The binder, a nanobody (VHH), covered a largely helical face of a tetratricopeptide repeat protein from Acetobacteraceae. This surface combined aliphatic and aromatic side chains with scattered charges and was bordered by short loops. All structures and binding outcomes described here were computed, not measured.

Target sequence (possibly one domain of the protein): MNYQLSPYHRHFLFPTWIRRIRARKIIRLANQARDARQWSLATENFHEALKQVPHRYDLWVQYGHALKESGLIIDAELSYRIALHGNPECADTYLQLGHVLKLQNRLAEAKAAYQEASRLDPNLSKNI

Starting binder: EVQLVESGGGLVQAGGSLRLSCVASGIDLSENVIAWYRQPPGNERDWVATIAGDLLIYADSVKGRFTVSRDNAKNTLYLQMNSLEPEDTATYYCWDFRRGIWGQGTLVTVSS

Predicted structure:
Amino acid sequence: MNYQLSPYHRHFLFPTWIRRIRARKIIRLANQARDARQWSLATENFHEALKQVPHRYDLWVQYGHALKESGLIIDAELSYRIALHGNPECADTYLQLGHVLKLQNRLAEAKAAYQEASRLDPNLSKNI
Amino acid sequence: EVQLVESGGGLVQAGGSLRLSCVASGIDLSENVIAWYRQPPGNERDWVATIAGDLLIYADSVKGRFTVSRDNAKNTLYLQMNSLEPEDTATYYCWDFRRGIWGQGTLVTVSS
Repeated sequence: MNYQLSPYHRHFLFPTWIRRIRARKIIRLANQARDARQWSLATENFHEALKQVPHRYDLWVQYGHALKESGLIIDAELSYRIALHGNPECADTYLQLGHVLKLQNRLAEAKAAYQEASRLDPNLSKNI
Repeated sequence: EVQLVESGGGLVQAGGSLRLSCVASGIDLSENVIAWYRQPPGNERDWVATIAGDLLIYADSVKGRFTVSRDNAKNTLYLQMNSLEPEDTATYYCWDFRRGIWGQGTLVTVSS
């Protein structure tokens, strides 16, 4: 039975523990690609991993970095927003969100993100 | 080929409701990250909401008023918009995260 041939047929979804096992290998490949600065490969592998384990908010941060390095700035913004949903007190992630908003010339929103980063870590603004 | 088609926009009075649809073909919405964005007249596109697996995430400006849902049998994403304000006037887009594909958009106009 080939579920891949029809976009409207329900796919067989594996149990959570099998999805976690599958994700470990993909995450390893994503990390290797990131460490080798192969950003396109890193984004592909992070994306596939996050389809299996979408609640891994730490991976959404790493995915955001890889997306930003690949020039996919809107994708990076969304990845950081998902990460912040799960970990709303991460000053560095707000800093990164500010950066990608600034790259989009969304200066008021970038300022708000930077202000939140500074609120969470008051020394962050001094490091610019 | 992947396509996203938005519909359900229109003119509505402030305080009213609309339900937008995003029909996908070429991808399975249940296995992809899809977002709603909106572009107010003369402004940049703003993020509205995201669905990623069972995660539902909303921008602060729409929390409590907008709800995202998905009908997997129809491969369709919905945006239920309640308590609409004139500031919600925009063209609404669904967006496929991985592929960077936008729909053509559906216009929502909220009159005061």

Residues were numbered sequentially along each chain, not by an antibody convention. Each trial mutated the parent, meaning the best design up to that point.

## Trial 1: I57L and R98Q

The binder mutations I57L in CDR2 and R98Q in CDR3 together ranked worse than the parent. I57 had rested against target I82 and H85, while R98 had formed a salt bridge with target E44 and lain against target H47. The variant could not be placed reliably, so its contacts were unknown, and neither mutation could be blamed alone.

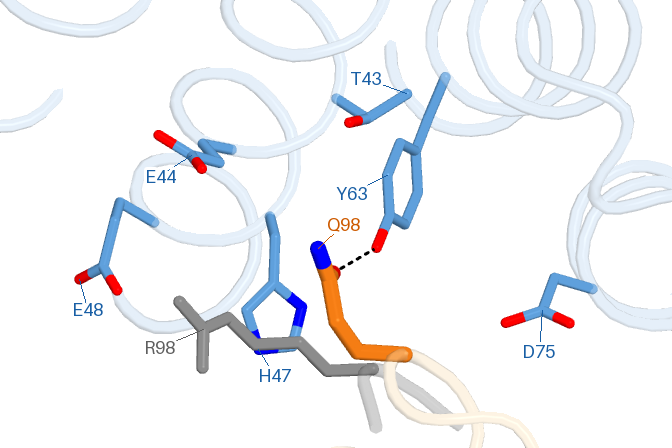
R98Q near target E44, H47 and D75, with the old side chain in gray, the new one in orange and target residues in blue. In every panel, a dashed line is a polar contact in that particular model; some don't hold up in repeat predictions, and the text doesn't count them.

## Trial 2: I57N

With I57N alone, predicted affinity was far lower. No dependable binding pose emerged. Asparagine is close to isoleucine in size but polar, so the result suggested that the patch formed by target I82 and H85 preferred a hydrophobic partner.

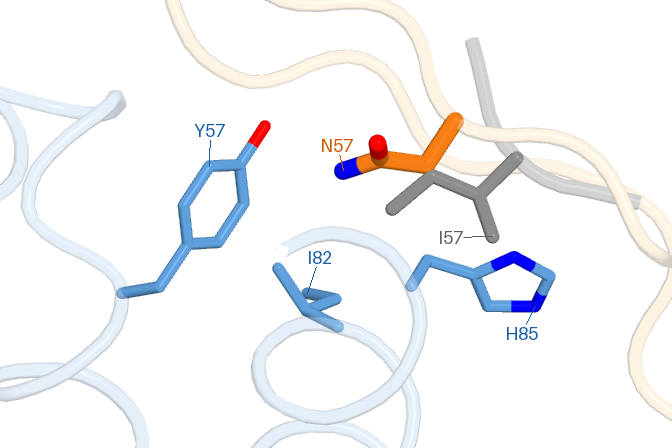
I57N beside target Y57, I82 and H85.

## Trial 3: D54S

D54S in CDR2 underperformed the parent in silico. The aspartate had hydrogen-bonded to H55, in a target loop. Serine is shorter and uncharged and may have been unable to replace that bond, although the variant's placement was too uncertain to show this.

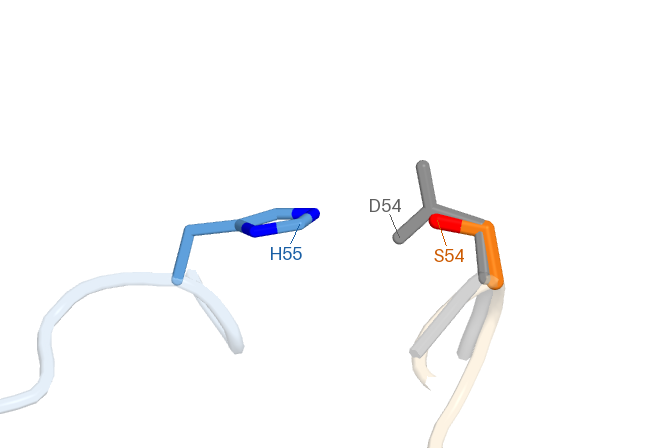
D54S near target H55, with the variant laid onto the parent's pose.

## Trial 4: D54N and F97Y

Combining D54N with F97Y in CDR3 was predicted to be severely damaging. F97 had occupied a mostly hydrophobic pocket lined by target W60, Y63, L67, D75 and L78. Tyrosine may have brought a poorly accommodated hydroxyl into it, while asparagine removed the charge facing target H55. The pose was unresolved, and the two effects could not be separated.

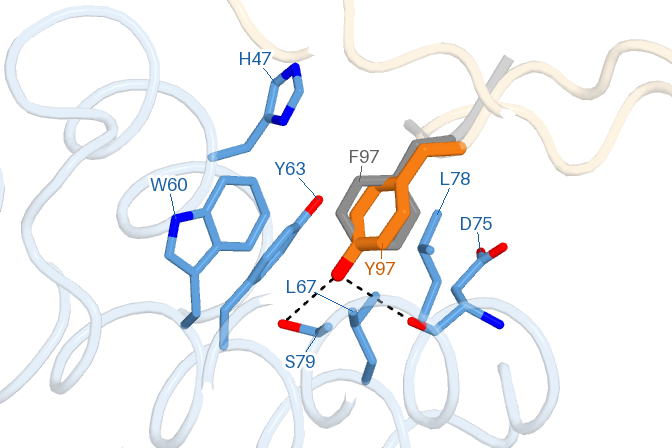
F97Y among target W60, Y63, L67, D75 and L78.

## Trial 5: A52Y and G100R

A52Y in CDR2 and G100R in CDR3 together ranked far better, and the variant became the parent. Neither original residue had made steady contact with the target. Y52 now reached target P54 and W60 and hydrogen-bonded to the backbone of target L50, while R100 lay against target L72.

Elsewhere, binder V33 met target I82, and both binder W95 and the R98 backbone gained hydrogen bonds to target D75. Binder T50 lost target L78, and F97 lost target W60. Larger side chains at two unused positions plausibly extended the interface, but their separate contributions were unknown.

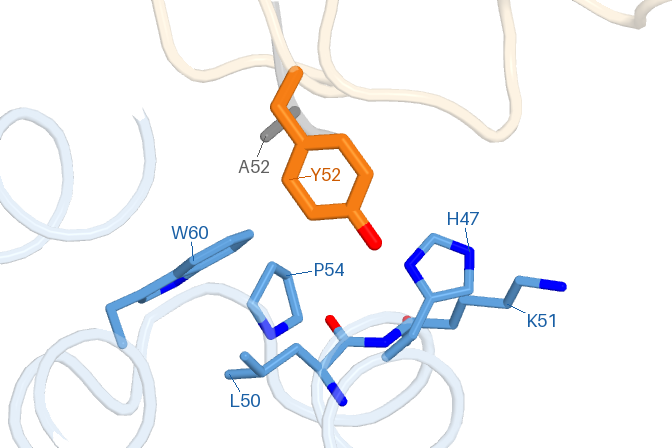
A52Y near target L50, P54 and W60.

## Trial 6: N32D and L55Y

Computed binding went down with N32D in CDR1 and L55Y in CDR2. Position 32 made no steady contact in either form. L55 had touched target H55, whereas the tyrosine met target H85 in a shifted pose.

New interactions included a salt bridge from binder D46 to target R106. However, binder A35 lost target L78, and framework Y37 lost its packing and hydrogen bond with target E77. These losses may have outweighed the gains.

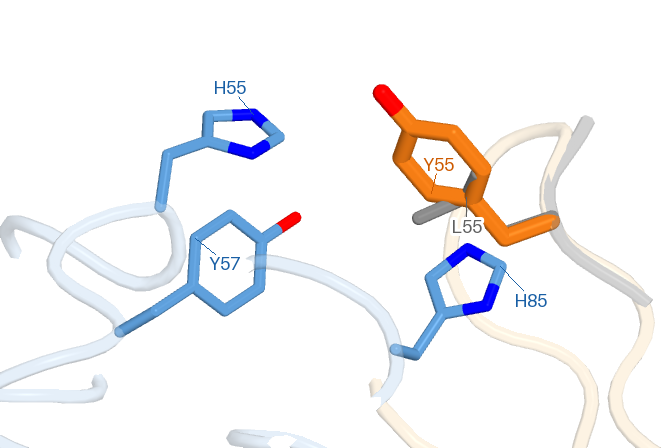
L55Y with target H55, Y57 and H85, the old binder laid onto the new pose.

## Trial 7: D28I

D28I in CDR1 ranked far worse. Neither side chain touched the target steadily, yet binder V33 lost target I82 and the R98 backbone lost its bond to target D75. An indirect effect on loop shape was possible, but the contacts did not explain the size of the drop.

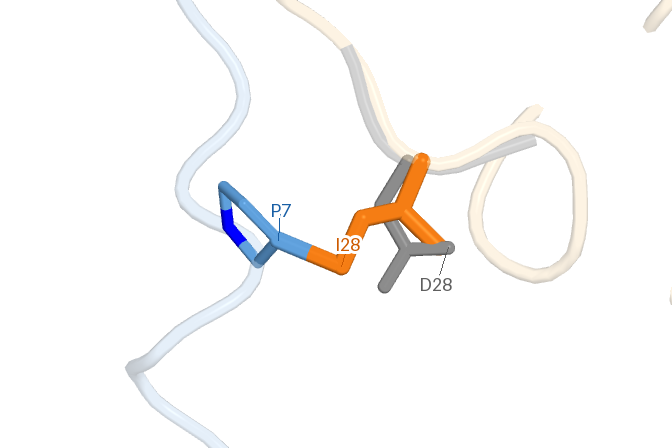
D28I and target P7, with the old binder laid onto the new pose.

## Trial 8: R98Q

Tested alone on the new parent, R98Q lowered predicted affinity. The arginine had formed a salt bridge with target E44, packed and hydrogen-bonded with target H47, and bound target D75 through its backbone. Glutamine only grazed H47.

Binder R100 gained a salt bridge to target D75, but W95 lost its hydrogen bond there and V33 lost target I82. Arginine's length and charge appeared to help seat CDR3.

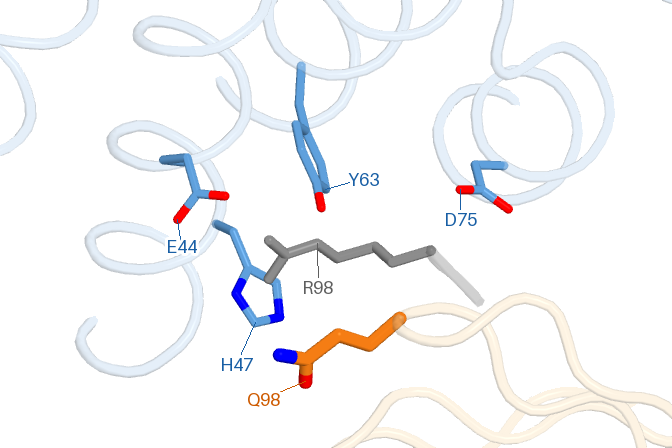
R98Q with target E44, H47, Y63 and D75.

## Trial 9: A35V

A35V in CDR1 was predicted to be highly damaging. The alanine had fitted against target L78, but the larger valine scarcely reached it. The pose shifted, separating binder V33 from target I82 and binder Y37 from target E77. The site probably had too little room for a branched side chain.

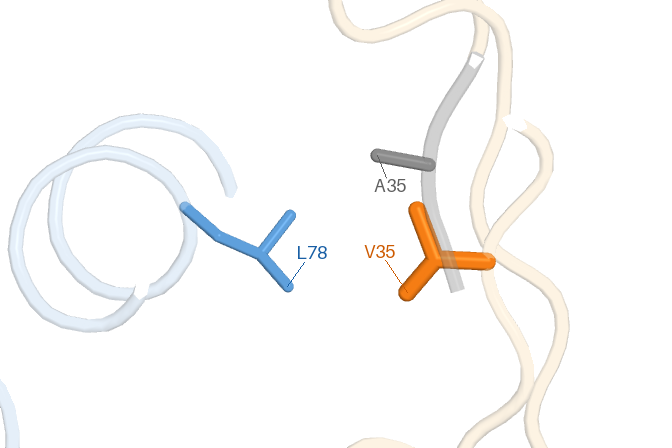
A35V facing target L78.

## Trial 10: R100Y

R100Y outperformed the parent in silico and was carried forward. Arginine had contacted only target L72. Tyrosine kept that contact, extended along target I74 and D75, and hydrogen-bonded to the backbone of target I73 and I74. An aromatic residue able to form hydrogen bonds seemed well suited to this junction of loop and helix, which offered both nonpolar side chains and accessible backbone.

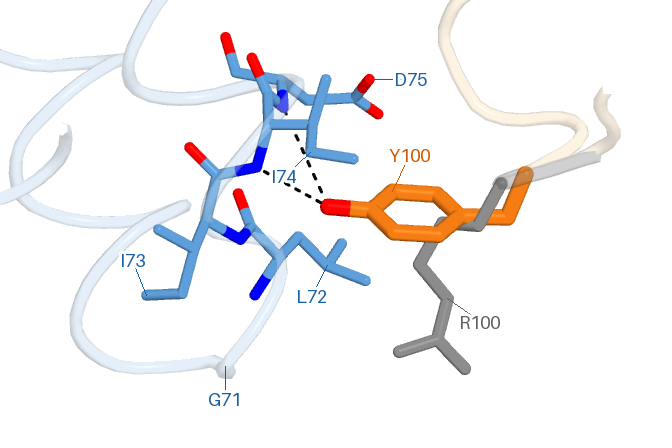
R100Y along target L72, I73, I74 and D75.

## Trial 11: F97M

Computed binding went up with F97M, which joined the parent. Phenylalanine had touched target Y63, L67, D75 and L78, whereas methionine retained only Y63 and D75. The contacts therefore did not explain the gain. A flexible hydrophobic chain may simply have fitted the pocket with less strain than a rigid ring.

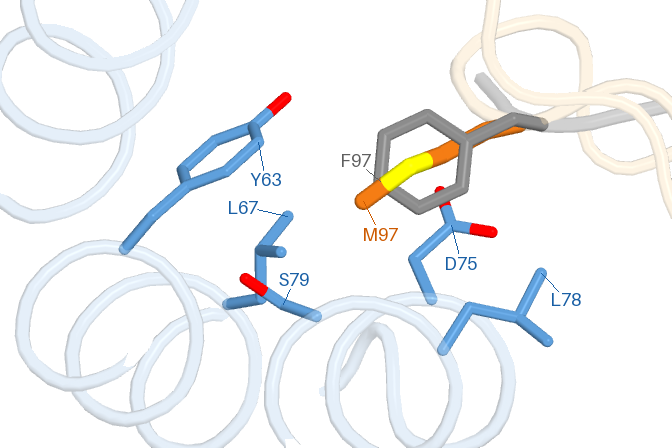
F97M among target Y63, L67, D75 and L78.

## Trial 12: I57Y and R98H

The variant carrying I57Y and R98H ranked far worse. The tyrosine kept isoleucine's contacts with target I82 and H85. In this parent, R98 no longer bridged to target E44 but still touched target H47 and bound target D75 through its backbone. Histidine kept H47 and replaced the D75 bond with one to target Y63. That exchange, or added bulk at position 57, could have been responsible.

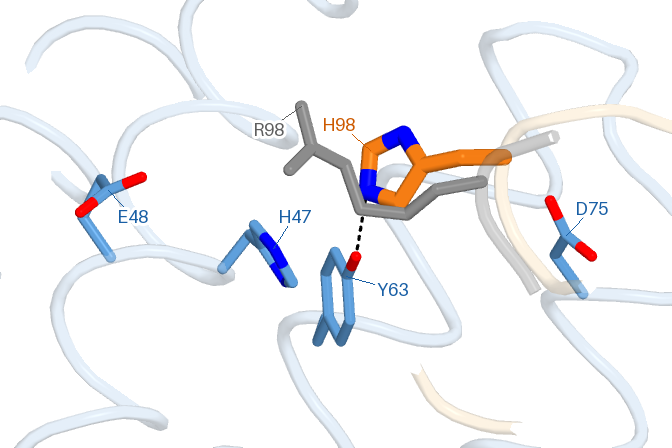
R98H near target H47, Y63 and D75.

## Trial 13: Y52K and R98T

Predicted affinity was much lower with Y52K and R98T. No trustworthy pose was obtained. Lysine removed the ring that had rested against target P54 and W60, and threonine shortened the side chain facing target H47. Either change could have loosened the interface.

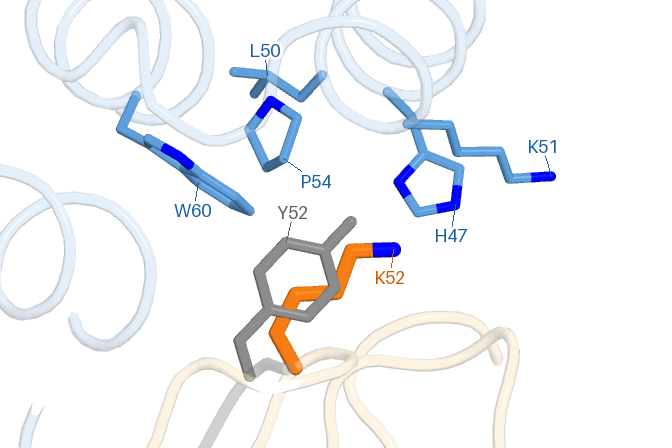
Y52K near target L50, K51, P54 and W60.

## Trial 14: Y52F

Y52F underperformed in silico. Phenylalanine kept target W60 but left P54 for target H47, L50 and K51. The binder's E31 backbone gained a hydrogen bond to target H47, and R98 gained a salt bridge to target E48, without an overall benefit. The tyrosine hydroxyl may have helped position the ring, although its earlier bond to target L50 was not evident in this parent.

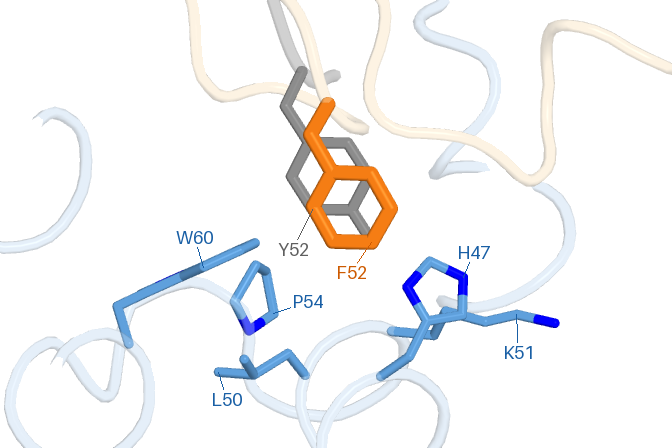
Y52F among target H47, L50, K51, P54 and W60.

## Trial 15: M97R and R98W

With M97R and R98W, computed binding fell sharply. R97 left target Y63 for W60 and L78, formed a salt bridge with target D75, and hydrogen-bonded to the D75 backbone and target S79. W98 spread across target H47, L50, K51 and W60, and its backbone bond moved from D75 to H47.

The pose shifted, and binder A35 and Y37 lost target L78 and E77, respectively, as in trial 6. The cost of burying a charge, or of displacing the binder, may have exceeded the value of the new contacts.

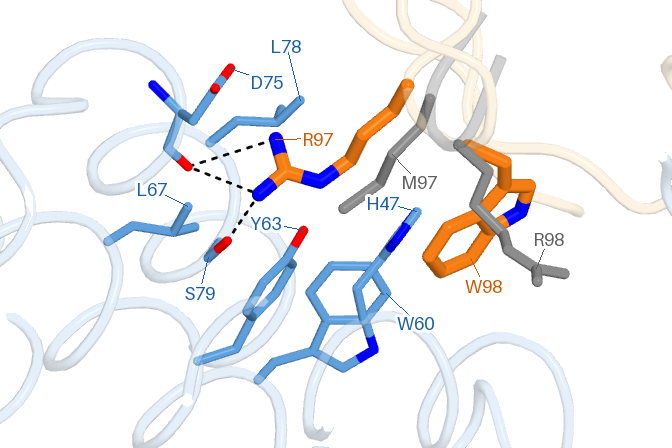
M97R and R98W near target H47, W60, D75 and S79, with the old binder laid onto the new pose.

## Trial 16: W95I

W95I in CDR3 ranked far below the parent. Tryptophan had covered target I74 and hydrogen-bonded to target D75. Isoleucine, smaller and lacking a side-chain donor, made only marginal contact with I74. Binder M97 gained target L78, but Y100 and the R98 backbone both lost D75, suggesting that the indole supported neighboring CDR3 interactions as well.

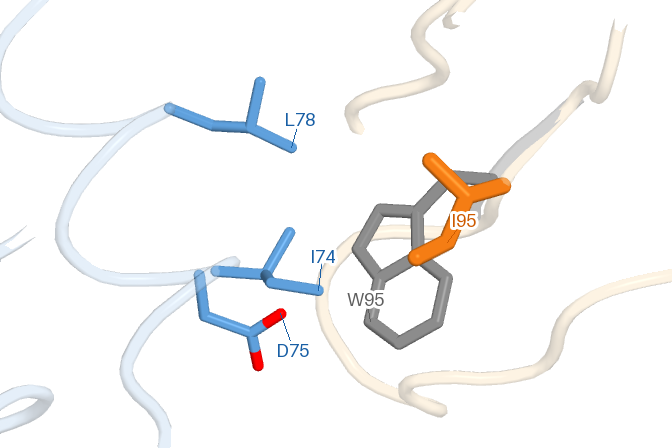
W95I beside target I74, D75 and L78.

## Trial 17: D28Y

D28Y was predicted to be tolerated, ranking about level with the parent, and was not retained. Neither residue contacted the target steadily. Aspartate thus seemed dispensable here, and the earlier drop with D28I may have been specific to isoleucine or to that parent.

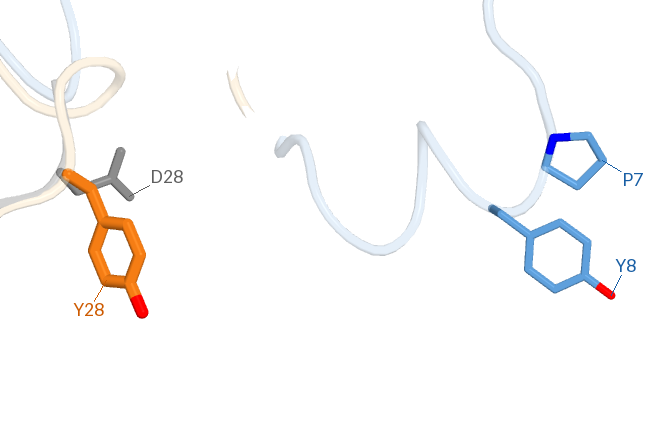
D28Y with target P7 and Y8.

## Trial 18: R98I and Y100E

R98I together with Y100E gave far lower predicted affinity. The variant's position on the target could not be established. Isoleucine removed the long, charged side chain beside target H47. Glutamate removed the ring lying along target L72 and D75 and may have been repelled by D75, but neither mutation was tested alone.

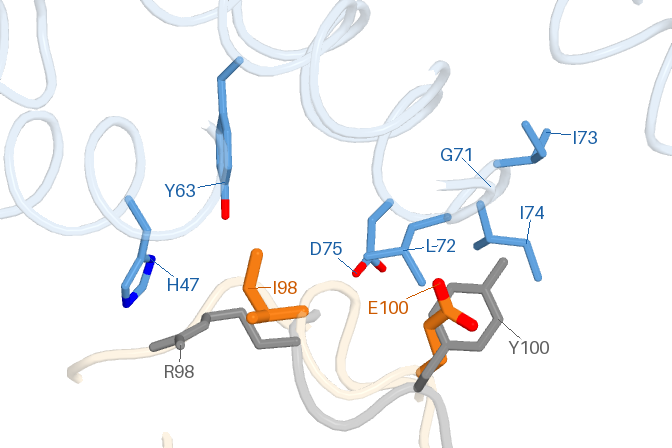
R98I and Y100E near target H47, L72, I73 and D75, with the variant laid onto the parent's pose.

## Final design and target preferences

The best design came from trial 11 and differed from the start by A52Y, F97M and G100Y. It ranked far better than the starting binder, and its interface was predicted with confidence.

Final binder: EVQLVESGGGLVQAGGSLRLSCVASGIDLSENVIAWYRQPPGNERDWVATIYGDLLIYADSVKGRFTVSRDNAKNTLYLQMNSLEPEDTATYYCWDMRRYIWGQGTLVTVSS

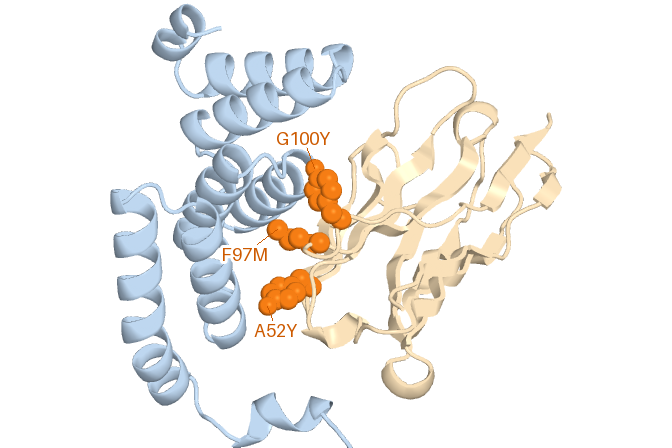
The final complex, with the target in pale blue, the binder in pale orange and the side chains that differ from the start as orange spheres.

The predictions favored a CDR3 organized around target L72 to D75. Binder position 95 suited tryptophan, which covered target I74 and bonded to D75. Position 100 preferred tyrosine to arginine, and position 97 preferred methionine to phenylalanine beside target Y63. Position 98 was best left as arginine, against target H47 with its backbone bound to D75, although only glutamine was tested there in isolation.

In CDR2, the predictions favored tyrosine at 52 against target P54 and W60, and hydrophobic isoleucine at 57 against target I82 and H85. Aspartate at 54 was preferred to serine. Position 35 appeared to need a small side chain facing target L78, with binder Y37 held against target E77.

On these predictions, the changes to avoid were branching at 35, a polar residue at 57, removal of the indole at 95 or the hydroxyl at 52, and isoleucine at 28. Additional contacts were no reliable guide: every variant that shifted the pose and pulled binder Y37 from target E77 ranked worse, whatever it gained elsewhere.